The target was an OmpA-like domain-containing protein from Acetobacteraceae.

Target sequence: MRRALLALVILSAGLRDAAALTPTPVRQIHFDGWHARLDTAALAVLAQIAAEPPAGRWYVVEGFTDASVPPPHDRAMGLARARAAGAELIRLGIPAQLVHMRGYGATDPFSPPRGPAGMVDPAANRVTVWVCYADATICRDVRRSAP

Starting minibinder sequence: MSALARILLEIVEEFSGGDDGYEFPVFVKLDDGSYLPLYDPEEISSADVEVEDGAEVEVYLLIYKKGDKYGEYYRFRLRVTEDSAEILEVKRLR

Modelled complex:
Amino acid sequence: MRRALLALVILSAGLRDAAALTPTPVRQIHFDGWHARLDTAALAVLAQIAAEPPAGRWYVVEGFTDASVPPPHDRAMGLARARAAGAELIRLGIPAQLVHMRGYGATDPFSPPRGPAGMVDPAANRVTVWVCYADATICRDVRRSAP
Amino acid sequence: MSALARILLEIVEEFSGGDDGYEFPVFVKLDDGSYLPLYDPEEISSADVEVEDGAEVEVYLLIYKKGDKYGEYYRFRLRVTEDSAEILEVKRLR
């Protein structure tokens, strides 16, 4: 009886801890130049995100540039990219209050830009979409802020 | 088409030479200190920016030929009236 109760408690705690440690789903879309236009591949990724029901979820949409775009224009371009992706998610049926958009440009608060300053780097020209369902760090602060 | 839009299209044409291999985002500094990005001639020609007659407008041009590793970066000061616009200053920043 004591071994069975201990095993049940450990299993329950382990399952709850594992769920809390599950990575937040993230998807990326890319831009092939100095613009915020969504291409066919980007639209397909956003459609896949929006195909899942939004209940219990919210979306953190972050826009980035490479180091070729100098501040403060990198942040402006990043925000335009995030807004383009966010608007498409909303057009596809996600309630606007669940979509949170930010522009970081070339200055990612969690990692430095790739390559020398002024250099074109297509891989850095992206939007990340975090499909939030739990209070992970990236998701927590946005949820406490009204949309 | 506004006088601002006309001069921006002329600037882009001069710097790109009409070559469709160029990307040339334009950033218009707004009164609140934010920037309005305009990415192609259609966005430039349809831009609705409130400008007082005779105002100075600060504009930035990034220009890049596809395939290059680096681009060029310019600041323009413009004087914009209802019917016309003129370049007051051009400075290459990079």

All structures and outcomes described here were computed, and none was tested experimentally.

## Design 1: L62→Y

With L62→Y, predicted affinity fell relative to the starting binder, which served as the reference. L62, on the binder's third strand, had nestled against target W34, V69 and P70. The tyrosine variant could not be placed reliably on the target, perhaps because a larger ring with a polar tip fitted this nonpolar patch poorly. Leucine was kept.

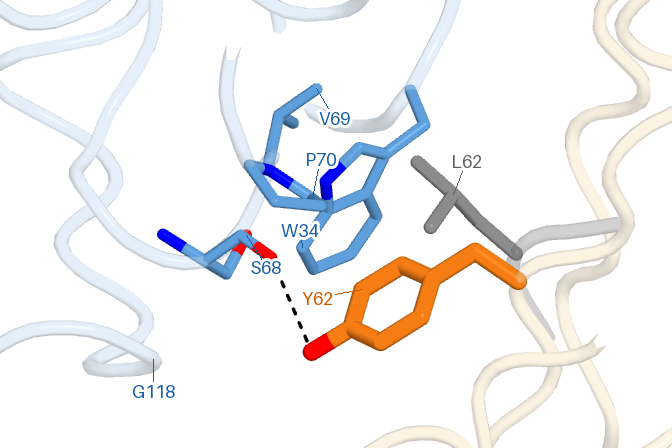
L62→Y near target W34, V69 and P70, with the old side chain in gray, the new one in orange and target residues in blue. Only one of the repeated predictions is pictured each time, with dashes for its possible hydrogen bonds; the text follows the consensus of the predictions, so the two can differ.

## Design 2: F27→H + Y60→R

F27→H + Y60→R was expected to hurt binding and was dropped. F27 and Y60, on the binder's first and third strands, had both leaned on target H73, and without them the binding mode became uncertain. More polar side chains may have made poorer partners for that histidine's ring, but the effects of the two substitutions could not be separated.

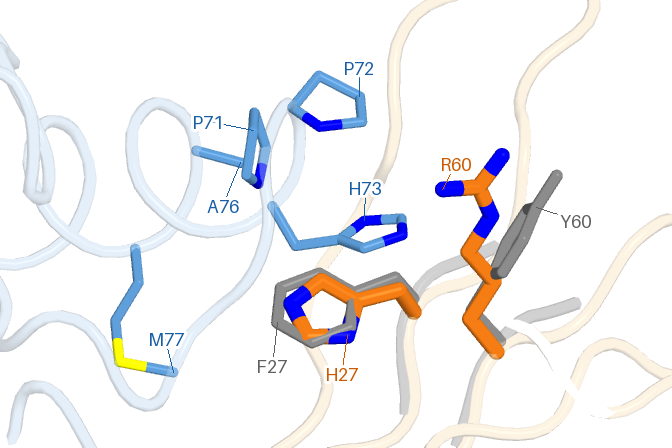
F27→H + Y60→R laid onto the reference pose, near target P72, H73 and M77.

## Design 3: Y35→F

Y35→F left predicted affinity about the same, and the reference stood. On the binder's second strand, phenylalanine touched target P72 and H73 just as tyrosine had. This suggested that the ring supplied the contact and the hydroxyl added little.

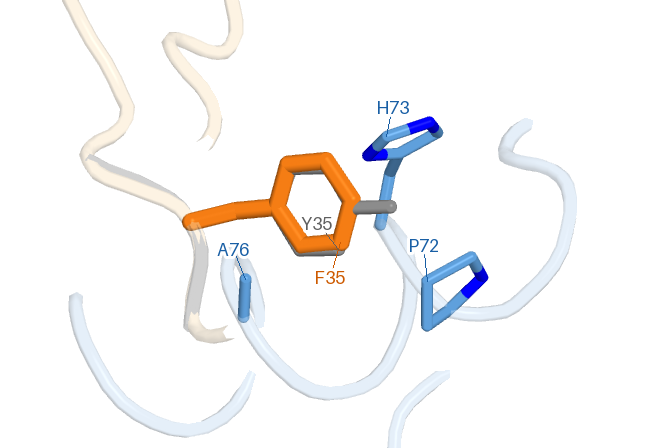
Y35→F beside target P72, H73 and A76.

## Design 4: Y73→K

The predicted effect of Y73→K was negative, so it was not kept. Binder Y73, on the fourth strand, had rested against target P70 and H73 and formed a hydrogen bond with the histidine. No dependable complex emerged with lysine, whose flexible, charged chain was probably a poor stand-in for a flat ring against proline and histidine.

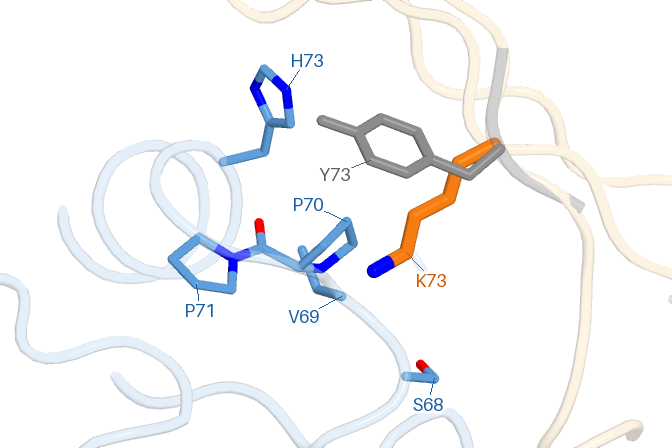
Y73→K superposed on the reference pose, near target P70 and H73.

## Design 5: P25→E

The modelled interface deteriorated with P25→E, and proline stayed. From a binder loop, P25 had touched target W34 and M77, whereas the glutamate variant had no well-defined position on the target. A charge beside these nonpolar side chains may have been costly, or the loop may have needed proline's rigidity.

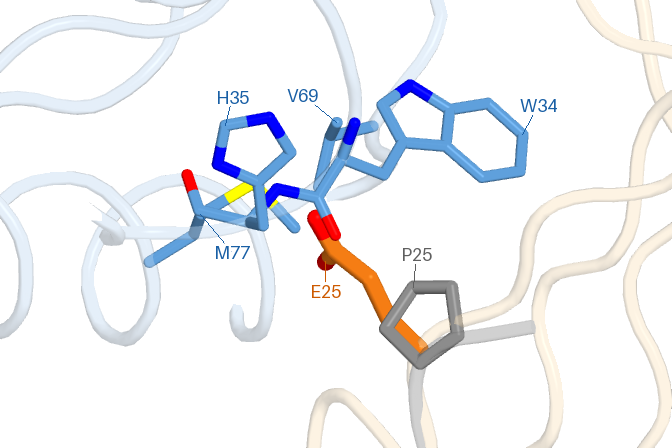
P25→E laid onto the reference pose, near target W34 and M77.

## Design 6: Y39→Q + Y73→L

Y39→Q + Y73→L was expected to give a weaker binder and was set aside. Binder loop residue Y39 had lain across target W34, H35, A36 and M77, while binder Y73 had met target P70 and H73. With both aromatic rings gone, the placement was too uncertain to read new contacts, and neither substitution could be blamed alone.

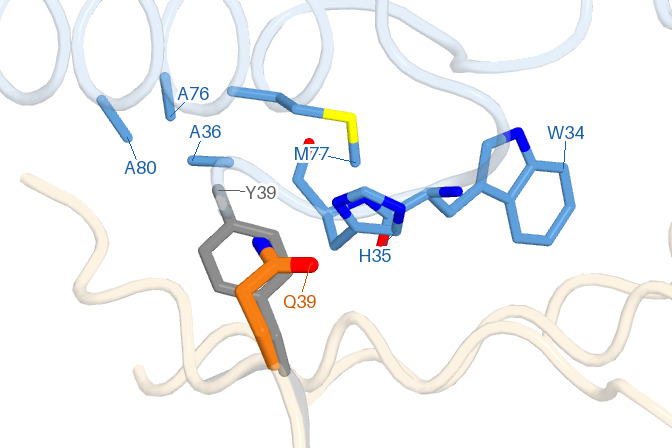
Y39→Q superposed on the reference pose, near target W34, H35, A36 and M77.

## Design 7: Y39→R

Y39→R lowered predicted affinity, leaving the reference unchanged. The tyrosine's contacts with the target's W34 loop and M77 gave way to an unresolved binding mode. A long, positively charged side chain may have been hard to accommodate there, close to both the methionine and target R37.

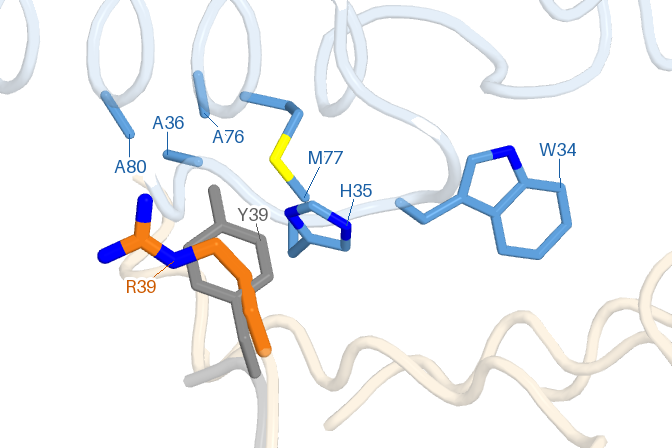
Y39→R beside target W34, H35, A36 and M77.

## Design 8: Y64→K

With Y64→K, predicted affinity rose sharply, and this design became the reference. On the binder's third strand, lysine lay against target W34 and V120, as tyrosine had, so the contacts did not explain the gain. Lysine can lay its carbon chain along a nonpolar surface and attract a tryptophan ring through its charge, but that remained only a possible explanation.

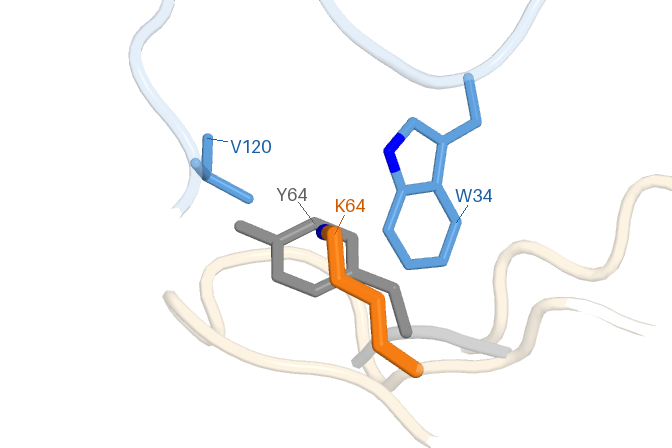
Y64→K beside target W34 and V120.

## Design 9: Y73→F + I87→V

The modelled interface improved with Y73→F + I87→V, and both substitutions joined K64 in the new reference. Binder F73 stayed against target P70 and H73 but gave up the hydrogen bond to the histidine, which suggested that the bond was dispensable. Position 87, on the binder's fifth strand, had no lasting contact with the target before or after. Elsewhere, binder K69 gained contact with target M119, and binder F27 lost a contact it had made with target M77 in the previous reference. Neither substitution was tried alone, so the credit could not be assigned.

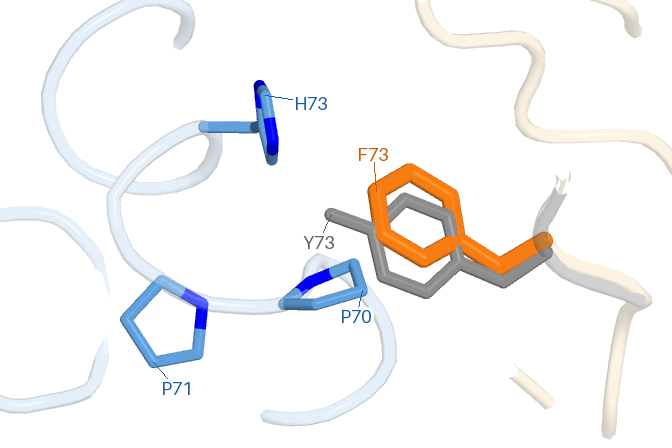
Y73→F beside target P70, P71 and H73.

## Design 10: Y39→S

Y39→S was expected to help binding and was carried into the reference. The tyrosine had spanned target W34, H35, A36, M77 and A80. Serine still touched H35 and formed a hydrogen bond to the backbone of W34. Its neighbours changed partners too: binder P37 settled against target M77 and A80, and binder F27 regained M77, while binder P25 lost it.

A small polar side chain apparently suited the target's backbone while letting other residues cover the helix. That could explain why serine fared differently from the much longer arginine, although arginine was tried in an earlier reference.

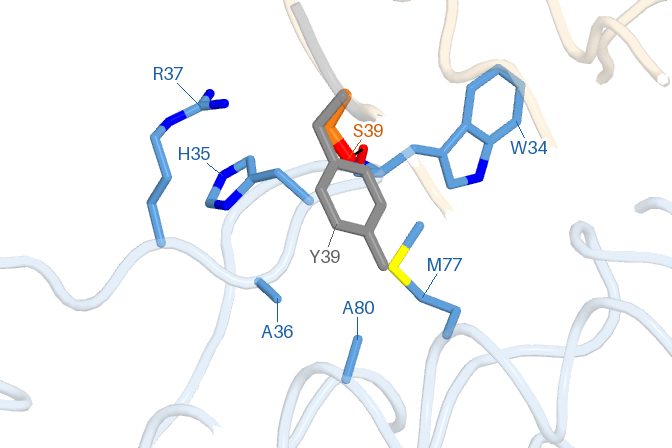
Y39→S near target W34, H35, M77 and A80.

## Design 11: S16→T

The predicted effect of S16→T was neutral, and it was not adopted. Neither residue at this position in the binder's first helix made steady contact with the target. Binder P25 touched target M77 again, with no evident benefit.

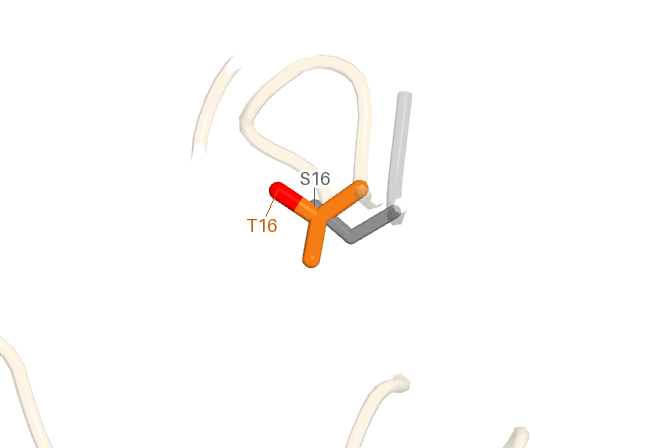
S16→T, with no target residue close enough to draw.

## Design 12: A47→N

A47→N was expected neither to help nor to hurt, so alanine remained. This binder loop position lay away from the interface, and the added amide found no partner on the target.

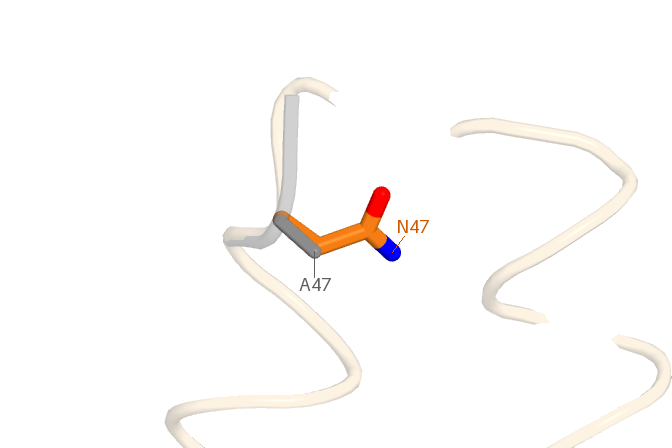
A47→N, with no target residue nearby.

## Design 13: S46→N

Predicted affinity held roughly level with S46→N, and the reference was retained. The substitution exchanged one polar residue for another in the binder's second helix, where neither engaged the target.

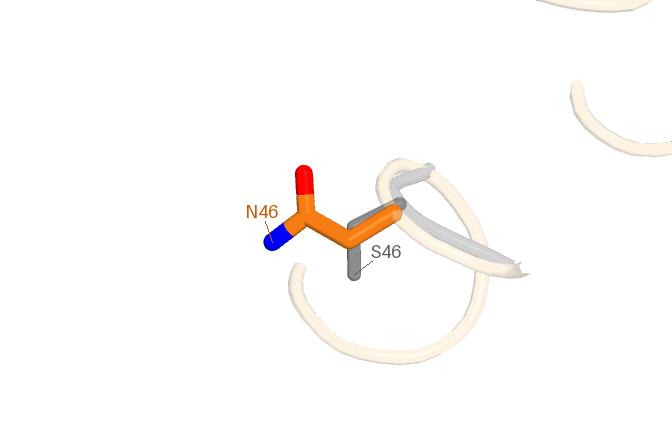
S46→N, with the target too distant to appear.

## Design 14: P37→L + L62→S

P37→L + L62→S was expected to give a much weaker binder and was discarded. P37, on the binder's second strand, had covered target M77 and A80, and binder L62 had sat against target W34, V69 and P70. No trustworthy arrangement was obtained for the variant. Leucine may have crowded the target helix, and serine may have left the nonpolar patch uncovered, but the share of each was unknown.

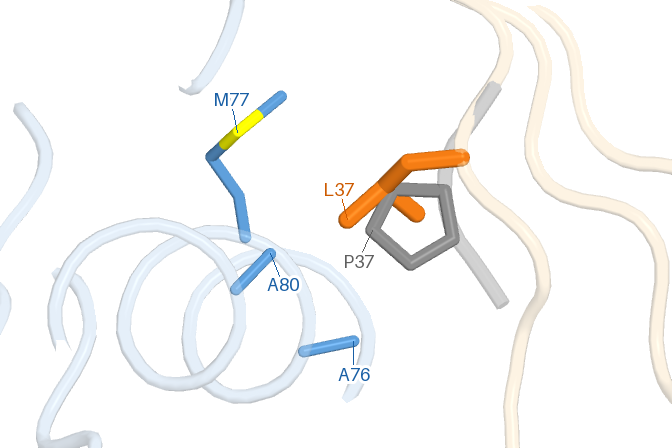
P37→L beside target A76, M77 and A80.

## Design 15: F73→S

Predicted affinity fell with F73→S, and phenylalanine was kept. Its ring had reached target P70 and H73, whereas serine held no consistent contact, and binder R94 also lost touch with P70. Together with the lysine result, this pointed to a need for a broad nonpolar surface, probably an aromatic one, at binder position 73.

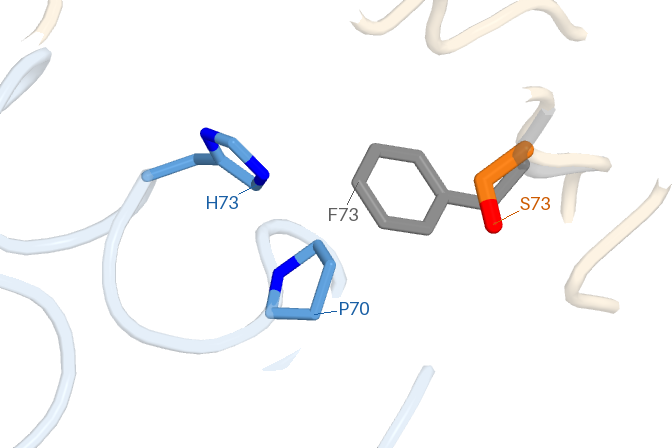
F73→S near target P70 and H73.

## Design 16: I63→T

The modelled interface was essentially unchanged by I63→T, which was not carried forward. Although it lay between L62 and K64 on the binder's third strand, either residue only grazed target W34. Side chains alternate faces along a strand, so this one probably pointed away from the main contact surface.

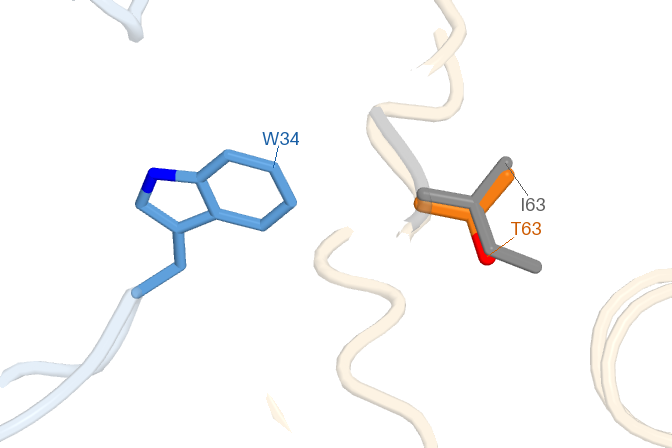
I63→T near target W34.

## Design 17: R77→I + S84→E

R77→I + S84→E made no appreciable difference to predicted affinity, and the reference stood. Binder position 77, on the fourth strand, and position 84, in a loop, had no persistent contact with the target in either version. That probably explained why the shift in charge mattered so little.

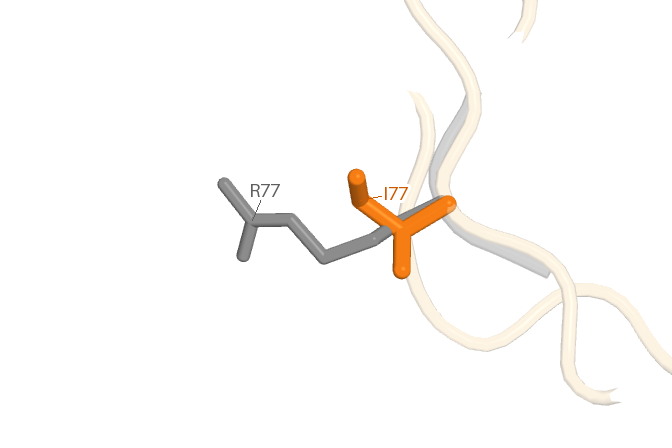
R77→I, with no target residue within drawing range.

## The final binder and what the predictions favored

Design 10 was the best overall, carrying Y39→S + Y64→K + Y73→F + I87→V. It was expected to be a far stronger binder than the starting sequence, and its interface was modelled with confidence.

Final sequence: MSALARILLEIVEEFSGGDDGYEFPVFVKLDDGSYLPLSDPEEISSADVEVEDGAEVEVYLLIKKKGDKYGEFYRFRLRVTEDSAEVLEVKRLR

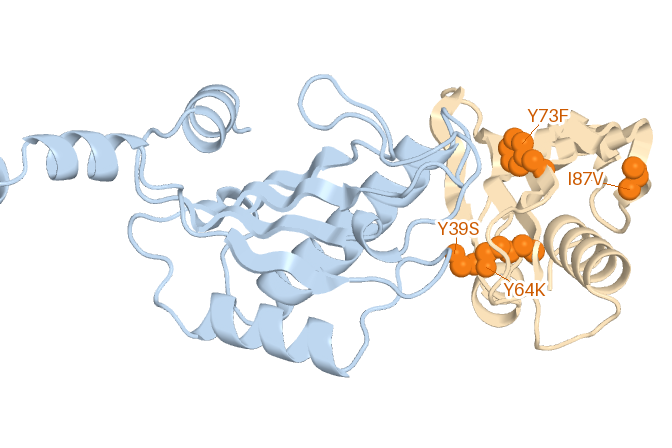
The whole final complex, with the target in pale blue, the binder in pale orange and the side chains that differ from the start as orange spheres.

The predictions favored a binder that covered target W34, the stretch from V69 to H73, and the helix face at M77 and A80. Around target W34, they favored proline at binder position 25, leucine at 62 and lysine at 64, the last giving the largest predicted gain. Around target H73, they favored aromatic rings at binder positions 27, 35, 60 and 73, although 27 and 60 were only changed together. The tyrosine hydroxyl appeared unnecessary at 35 and 73. At binder position 39, they preferred a small serine bonded to the target backbone, with binder P37 and F27 covering the helix.

Other contacts in the final model were never tested by substitution. Binder D40 formed a salt bridge with target R37, and binder Y70 lay against target G118 and M119. Binder E23, K69 and R94 formed hydrogen bonds to the target backbone at W34, V120 and S68, respectively.

On the binder, the predictions disfavored glutamate at 25, arginine at 39, tyrosine at 62, lysine or serine at 73, and especially the pair P37→L + L62→S. Charge had to be judged site by site, since lysine was expected to help at 64 and to hurt at 73. Designs that changed only residues away from the interface offered no predicted advantage.